The target was an SCP domain-containing protein from Daphnia.

Target sequence: MRNQSSKRVSFAEKRDDSNFEGQSEAHDKQLTSNDEEDRQFNTFSQQCLQAHNYYRRKHGVASLWHKIENWANTLAARNTFVHSGTQGYGENIYASTSTSVTGRDPVDLFYAEIKYYNYDAPGFSKATGHFTQVVWKSSKSIGVGVAKGRYGTTFVVVNYYPPGNYKGQFSANVPRPR

Starting minibinder sequence: MIRFLDIDDYLDLLRRISKKYKDLAELLVRFYDEVKKEHKSSPWPSFDMKLKLNGDGSVALIATRLRKRRRR

In silico complex, binder last:
């Protein structure tokens, strides 16, 4: 996987770059560039996971595990902003024209909806659905994907399993912050 | 919610957005069409979307999936 379109696939396969240890310095200029992209992706998804778990801890809910997510690549390639067709997952998506997006930035924006959440009448609210999914008690894992589109827009997709935001289940899954 | 002090500030921001973010405007049109289809077909929306304008002129979009409970 050495062509430009396979860079995202190469992130997982960059672990195979250790195959080049013998002559690595002369050969590593391209591998070093690929290693940096792998580090950037890992850093982004770790920041996203850490931000989720930071906010979840404030609400007394268990930390999430990380899984891989690929829908962001599709959004970036098509320059579109639409939920995946994958059933069975909760999904927060984010796009930004900012030139520097960290893995925390989407999560901060999702969580900011907490100021509109009414704990005295918990239930469906369009204004708070990003926040409620972030802290959804019964969600156990997330998948994080990030990709840049051809015009510089950053797309981020976070999938949640089991999914949250079920009508009628908000009081059980969205506790008050401590 | 968009923070504007008066109508002239609002019009200036819209002008800057439409000129600077032409490709984002195309994205928003496509997204609006999908939202319109979903909301016409269901009393409980299947997702929600927001737009935020940042102070540095950048724009962020977010959307979340919402789920019905009737099957359970």
């Amino acid at each position: 996987m050495r062509n430009q379109s396979s860079k995202r696939v190469s992130f997982a396969e960059k672990r195979d770059d250790s195959n080049f240890e013998g002559q690595s310095e002369a050969h590593d200029k391209q591998l070093t560039s690929n290693d940096e992209e792998d580090r950037q992706f890992n850093t982004f998804s770790q920041q996203c996971l850490q931000a989720h778990n930071y906010y979840r801890r404030k609400h007394g809910v268990a930390s999430l595990w990380h899984k891989i997510e690929n829908w962001a690549n599709t959004l970036a390639a098509r320059n579109t902003f639409v939920h995946s067709g994958t059933q069975g997952y909760g999904e927060n998506i984010y796009a930004s024209t900012s030139t520097s997006v960290t893995g925390r930035d989407p999560v901060d924006l999702f969580y900011a909806e907490i100021k509109y959440y009414n704990y005295d009448a918990p239930g469906f609210s369009k204004a708070t659905g990003h926040f409620t999914q972030v802290v959804w008690k019964s969600s156990k894992s997330i998948g994080v994907g990030v990709a840049k589109g051809r015009y510089g827009t950053t797309f981020v997709v976070v999938n949640y399993y089991p999914p949250g935001n079920y009508k009628g289940q908000f009081s059980a899954n969205v506790p008050r912050p401590r | 919610m968009i923070r504007f002090l008066d109508i002239d500030d609002y019009l200036d921001l819209l002008r800057r957005i439409s000129k600077k973010y032409k490709d984002l405007a195309e994205l928003l049109v496509r997204f609006y069409d999908e939202v319109k289809k979903e909301h016409k077909s269901s009393p409980w929306p299947s997702f929600d979307m927001k737009l935020k304008l940042n102070g540095d002129g950048s724009v962020a979009l977010i959307a979340t999936r919402l789920r019905k409970r009737r099957r359970r």

All structures and changes in binding described here were computed from predicted interfaces, not measured.

The first step replaced D with W at binder position 48 and A with L at position 60, and predicted affinity was essentially unchanged. D48 had only grazed the target, whereas W48 lay against target F124 and K126. L60 kept the contact with target Y94 and also reached S96 and L109. Hydrogen bonds to target S96 and T86 were lost elsewhere, perhaps offsetting the added packing. The starting design remained the baseline, the best design so far.

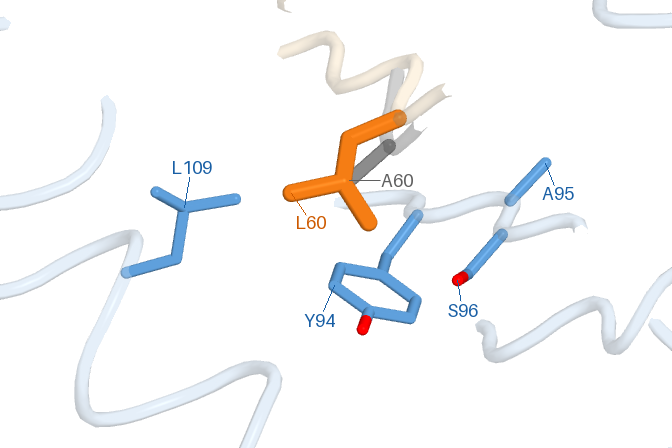
A to L at binder position 60 near target Y94, S96 and L109, with the old side chain gray, the new one orange and target residues blue. In every panel, a dashed line is a polar contact in that particular model; the text counts only contacts that most of the models share.

The next step, A to I at position 60 and I to A at position 62, came out ahead in the prediction. Both sit on the binder's second strand, which paired with the target strand carrying I93 and A95. I60 still touched target Y94, while A62 kept only target H130, giving up Y94, L109 and F110. The contacts do not explain the gain, though moving the branched side chain may have eased the strand's fit. Both replacements entered the baseline.

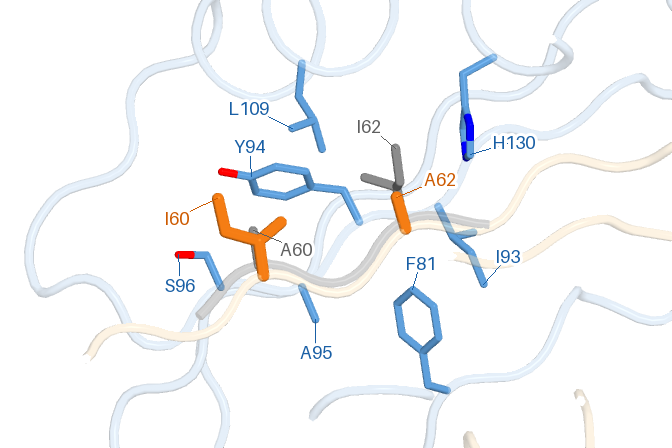
A to I at position 60 and I to A at 62, near target Y94, L109 and H130.

Changing A to L at position 63 and L to Y at position 66 was predicted to impair binding. L63 kept its backbone hydrogen bonds but lost contact with target H83. In the loop after the strand, Y66 exchanged target N165 for G129, and binder T64 lost its hydrogen bond to N165. The ring may have disturbed that polar site, and the pair was dropped.

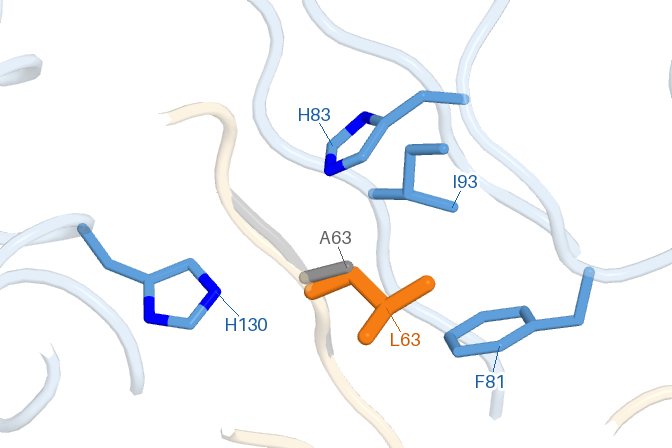
A to L at position 63, near target F81, H83 and I93.

A step combining M to W at position 1, I to W at 60, L to I at 66 and K to M at 68 scored far below the baseline. No reliable bound arrangement emerged. Tryptophan may have been too bulky beside target Y94, but no single replacement could be blamed.

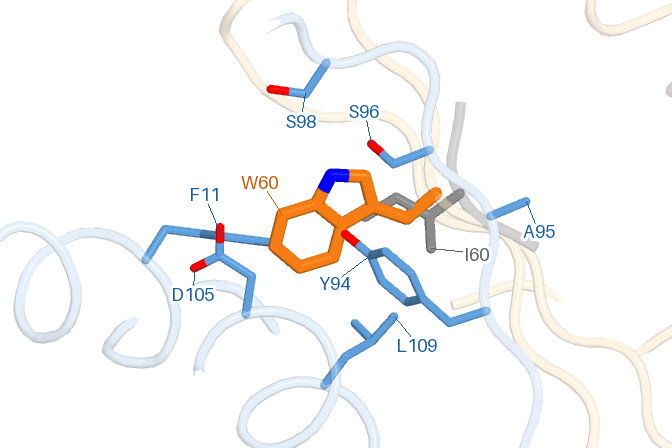
I to W at position 60, near target Y94, S96 and L109.

With W to P at position 44 and R to H at position 67, predicted affinity was much lower, and the model could not place the binder with confidence. In the baseline, these loop residues covered target F124 and K167 (W44) and P163 and Y166 (R67). Shorter side chains could plausibly have weakened both patches.

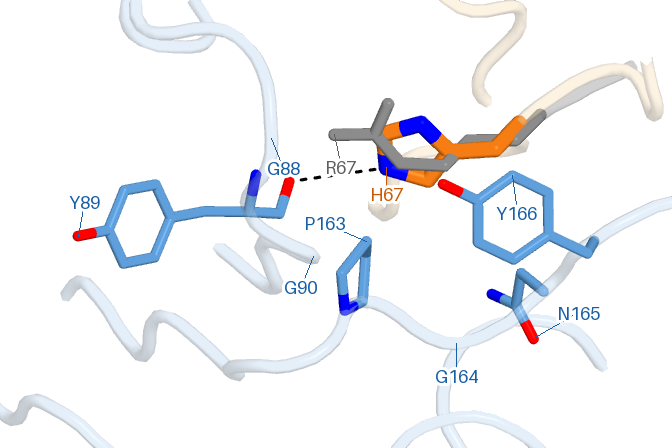
R to H at position 67, near target Y89, P163 and Y166.

Replacing S with K at position 41, K with P at 50, A with Q at 62 and A with L at 63 was predicted to be severely damaging. The complex was too uncertain to read. Binder K50 had formed a salt bridge with target E113, and proline lacks both the charge and the backbone NH useful in a strand, making it one likely contributor.

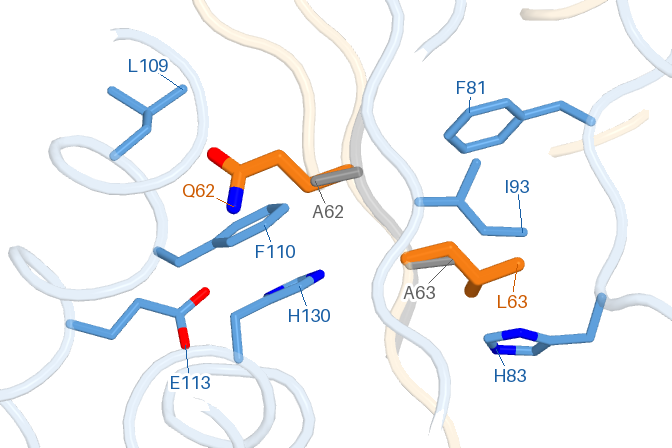
A to Q at position 62 and A to L at 63, near target F81, E113 and H130.

The following step made D to Y at position 23, S to L at 58, A to F at 63 and R to Y at 65, and came out far behind in the prediction, without a dependable binding geometry. Binder R65 had formed a salt bridge with target E91 and hydrogen bonds around S84, T86 and Y89. Tyrosine could hardly reproduce that network, although the other replacements may also have mattered.

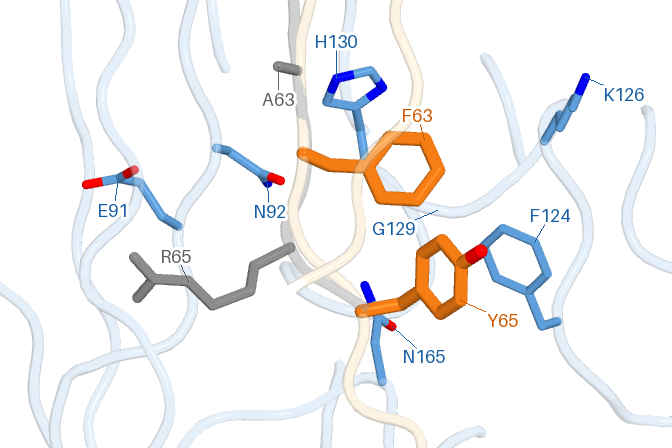
A to F at position 63 and R to Y at 65, near target E91, N92 and H130.

V to Y at position 59, together with L to Y at position 66, scored below the baseline. Y59 added packing against target T97, and Y66 reached target K167 and F170. However, binder W44 lost target K167, and binder R30 sat near the like-charged target R150. Y66 had now appeared in two losing pairs, which cast suspicion on it without isolating it.

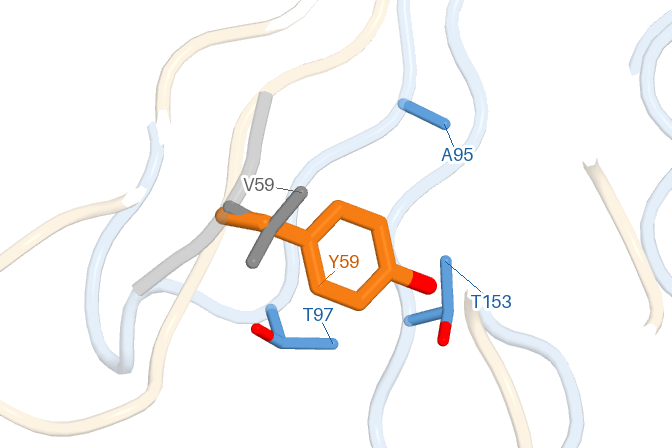
V to Y at position 59, near target A95, T97 and T153.

Predicted affinity fell sharply after D to N at position 23, R to E at 30, K to I at 68 and R to T at 69. On the binder's second helix, N23 traded a hydrogen bond to target N79 for one to T153. E30 bonded to target T80 but lost arginine's bonds to the backbone of R78 and N79, as might be expected when a donor becomes an acceptor. In the tail, I68 remained marginal and T69 shifted its packing from target K167 to Y166. The helix's lost hydrogen bonds may account for part of the drop.

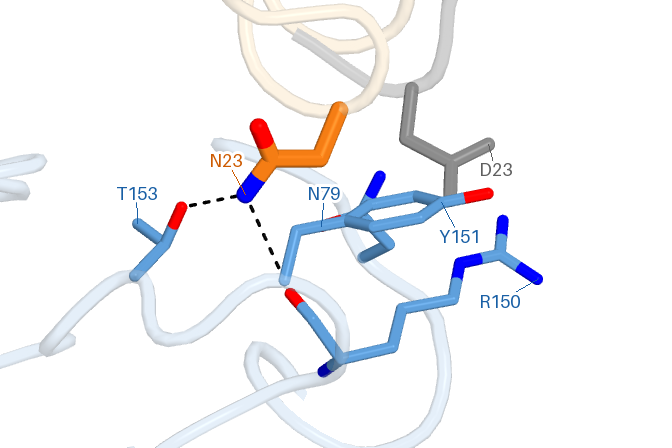
D to N at position 23, near target N79, Y151 and T153.

The pairing of A to L at position 63 with R to F at position 67 was predicted to be tolerated, scoring about level with the baseline, which stayed in place. L63 added target V82. F67 lost the hydrogen bond to target Y89 but kept its backbone bonds and still rested on P163 and Y166. This suggested that packing could stand in for charge at 67, and that L63 was not inherently harmful.

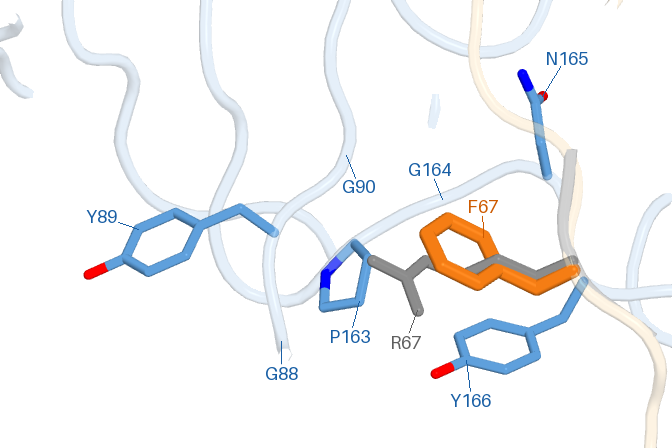
R to F at position 67, near target G90, P163 and Y166.

Another step introduced D to S at position 48, S to P at 58, I to L at 60 and A to G at 62. It scored far below the baseline and yielded no trustworthy complex. Proline and glycine both tend to destabilize strands, so they may have undermined the binder's pairing with the target.

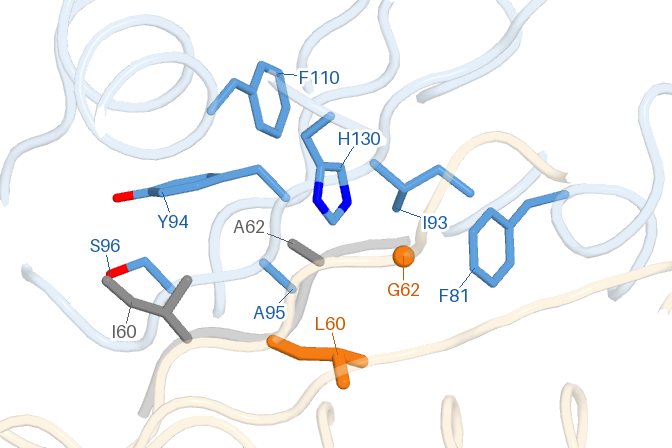
I to L at position 60 and A to G at 62, near target Y94, F110 and H130.

D to E at position 48, A to V at 63, L to M at 66 and K to A at 68 were together predicted to improve binding. On the first strand, the longer E48 hydrogen-bonded to the backbone of target T128 and G129, where D48 had bonded to A127. V63 lost side-chain packing but kept its backbone bonds, and valine generally favors strands. M66 kept target N165 and left F124, while A68 stayed peripheral. The binder also shifted, bringing its D23 into hydrogen bonds with the backbone from target R150 to T153. Credit could not be divided, and all four joined the baseline.

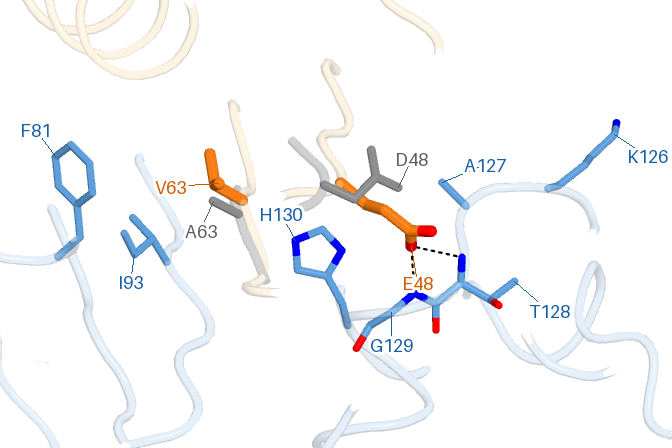
D to E at position 48 and A to V at 63, near target I93, T128 and G129.

The step with R to P at position 30 and E to I at position 48 came out behind in the prediction. P30 touched target F81 but lost the hydrogen bond to N79, and may have distorted its helix. I48 lay against target F124 and K126, giving up the bonds to T128 and G129. Nonpolar contact apparently did not repay these losses.

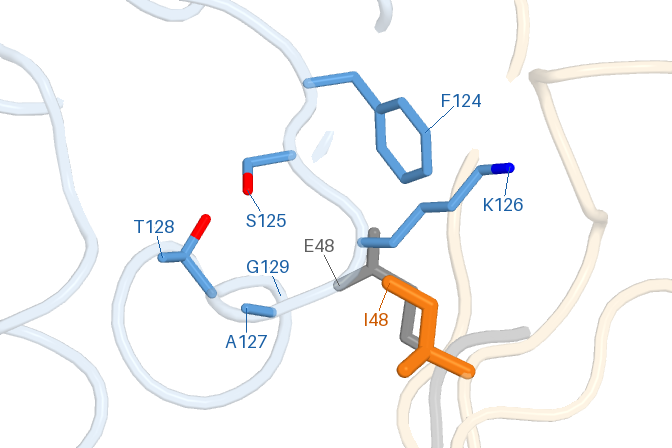
E to I at position 48, near target F124, K126 and G129.

Predicted affinity was lower with D to E at position 23 and R to L at position 67. E23 retained most of its network but lost the bond to target G152, hinting that the shorter aspartate fitted this turn better. L67 kept its packing and lost the bond to target Y89, a loss tolerated earlier with F67. Either replacement could have been responsible.

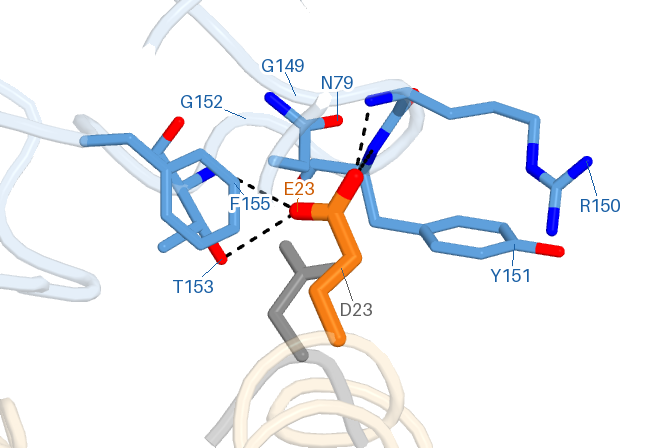
D to E at position 23, near target R150, G152 and T153.

L to F at position 27 and V to Y at position 59 were predicted to be advantageous. Binder L27 had touched only target F155, whereas F27 also reached F81 and I93, a hydrophobic patch well suited to an aromatic ring. Y59 kept its backbone pairing, packed against target T97 and T153, and hydrogen-bonded to T153. That bond had been absent when Y59 accompanied Y66, so context probably mattered. The binder shifted again, and this pair became part of the baseline.

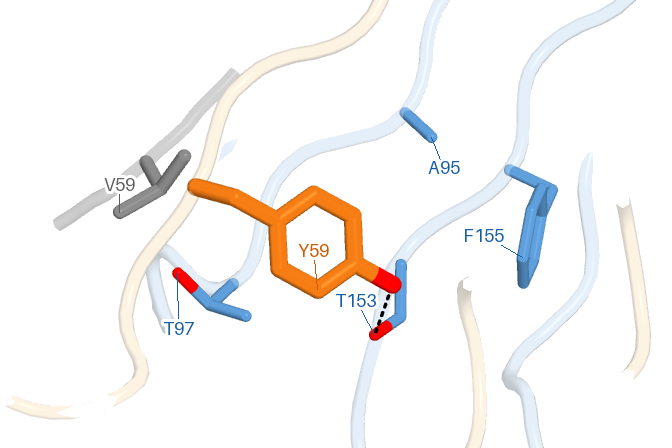
V to Y at position 59, near target T97, T153 and F155.

A step with W to P at position 44, S to A at 46, L to A at 51 and R to D at 70 scored below the baseline. None of the new residues held a steady target contact, whereas W44 had rested on target E13, R70 on Y166, and the other two had brushed the surface. As the binder moved, its Y59 lost the bond to target T153 and its E48 approached the like-charged target E113. These peripheral residues may have helped hold the orientation.

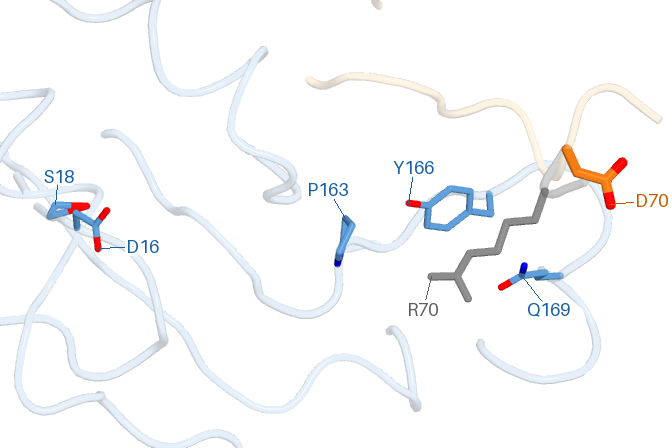
R to D at position 70, near target P163, Y166 and Q169.

The best design overall was the baseline that gained F27 and Y59, also carrying E48, I60, A62, V63, M66 and A68. It scored far above the start, with a confidently predicted interface.

Final sequence: MIRFLDIDDYLDLLRRISKKYKDLAEFLVRFYDEVKKEHKSSPWPSFEMKLKLNGDGSYILAVTRMRARRRR

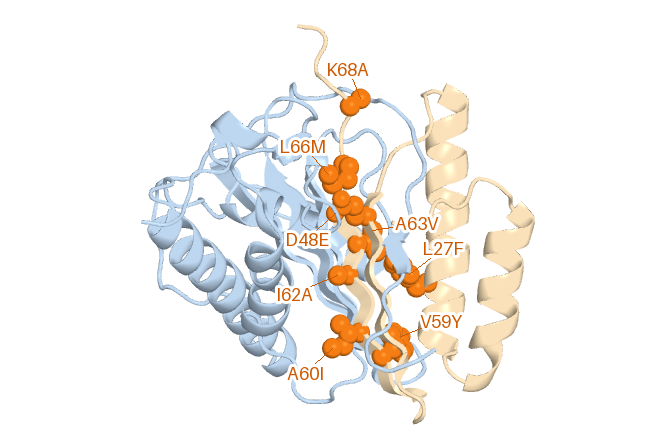
The whole final complex, with the target pale blue, the binder pale orange and side chains differing from the start as orange spheres.

For this target, the predictions favor a binder strand at positions 59 to 65 that pairs with the target backbone from E91 to T97, with small A62 against target H130, compact V63 against I93, and T64 bonding to N92 and N165. They favor aromatics at binder 27, facing target F81, I93 and F155, and at 59, beside T97 and T153. The preferred polar anchors are binder D23 at the target's R150 to T153 turn, R30 at target N79, E48 at the backbone of T128 and G129, and K50 opposite E113. Binder position 67 appears to need a large side chain over target P163 and Y166. Since replacements always came in groups, the cautions are tentative: avoid proline or glycine in the binder's strands, proline at 30 or 44, tryptophan at 60, tyrosine at 66, and changes that strip away the polar anchors.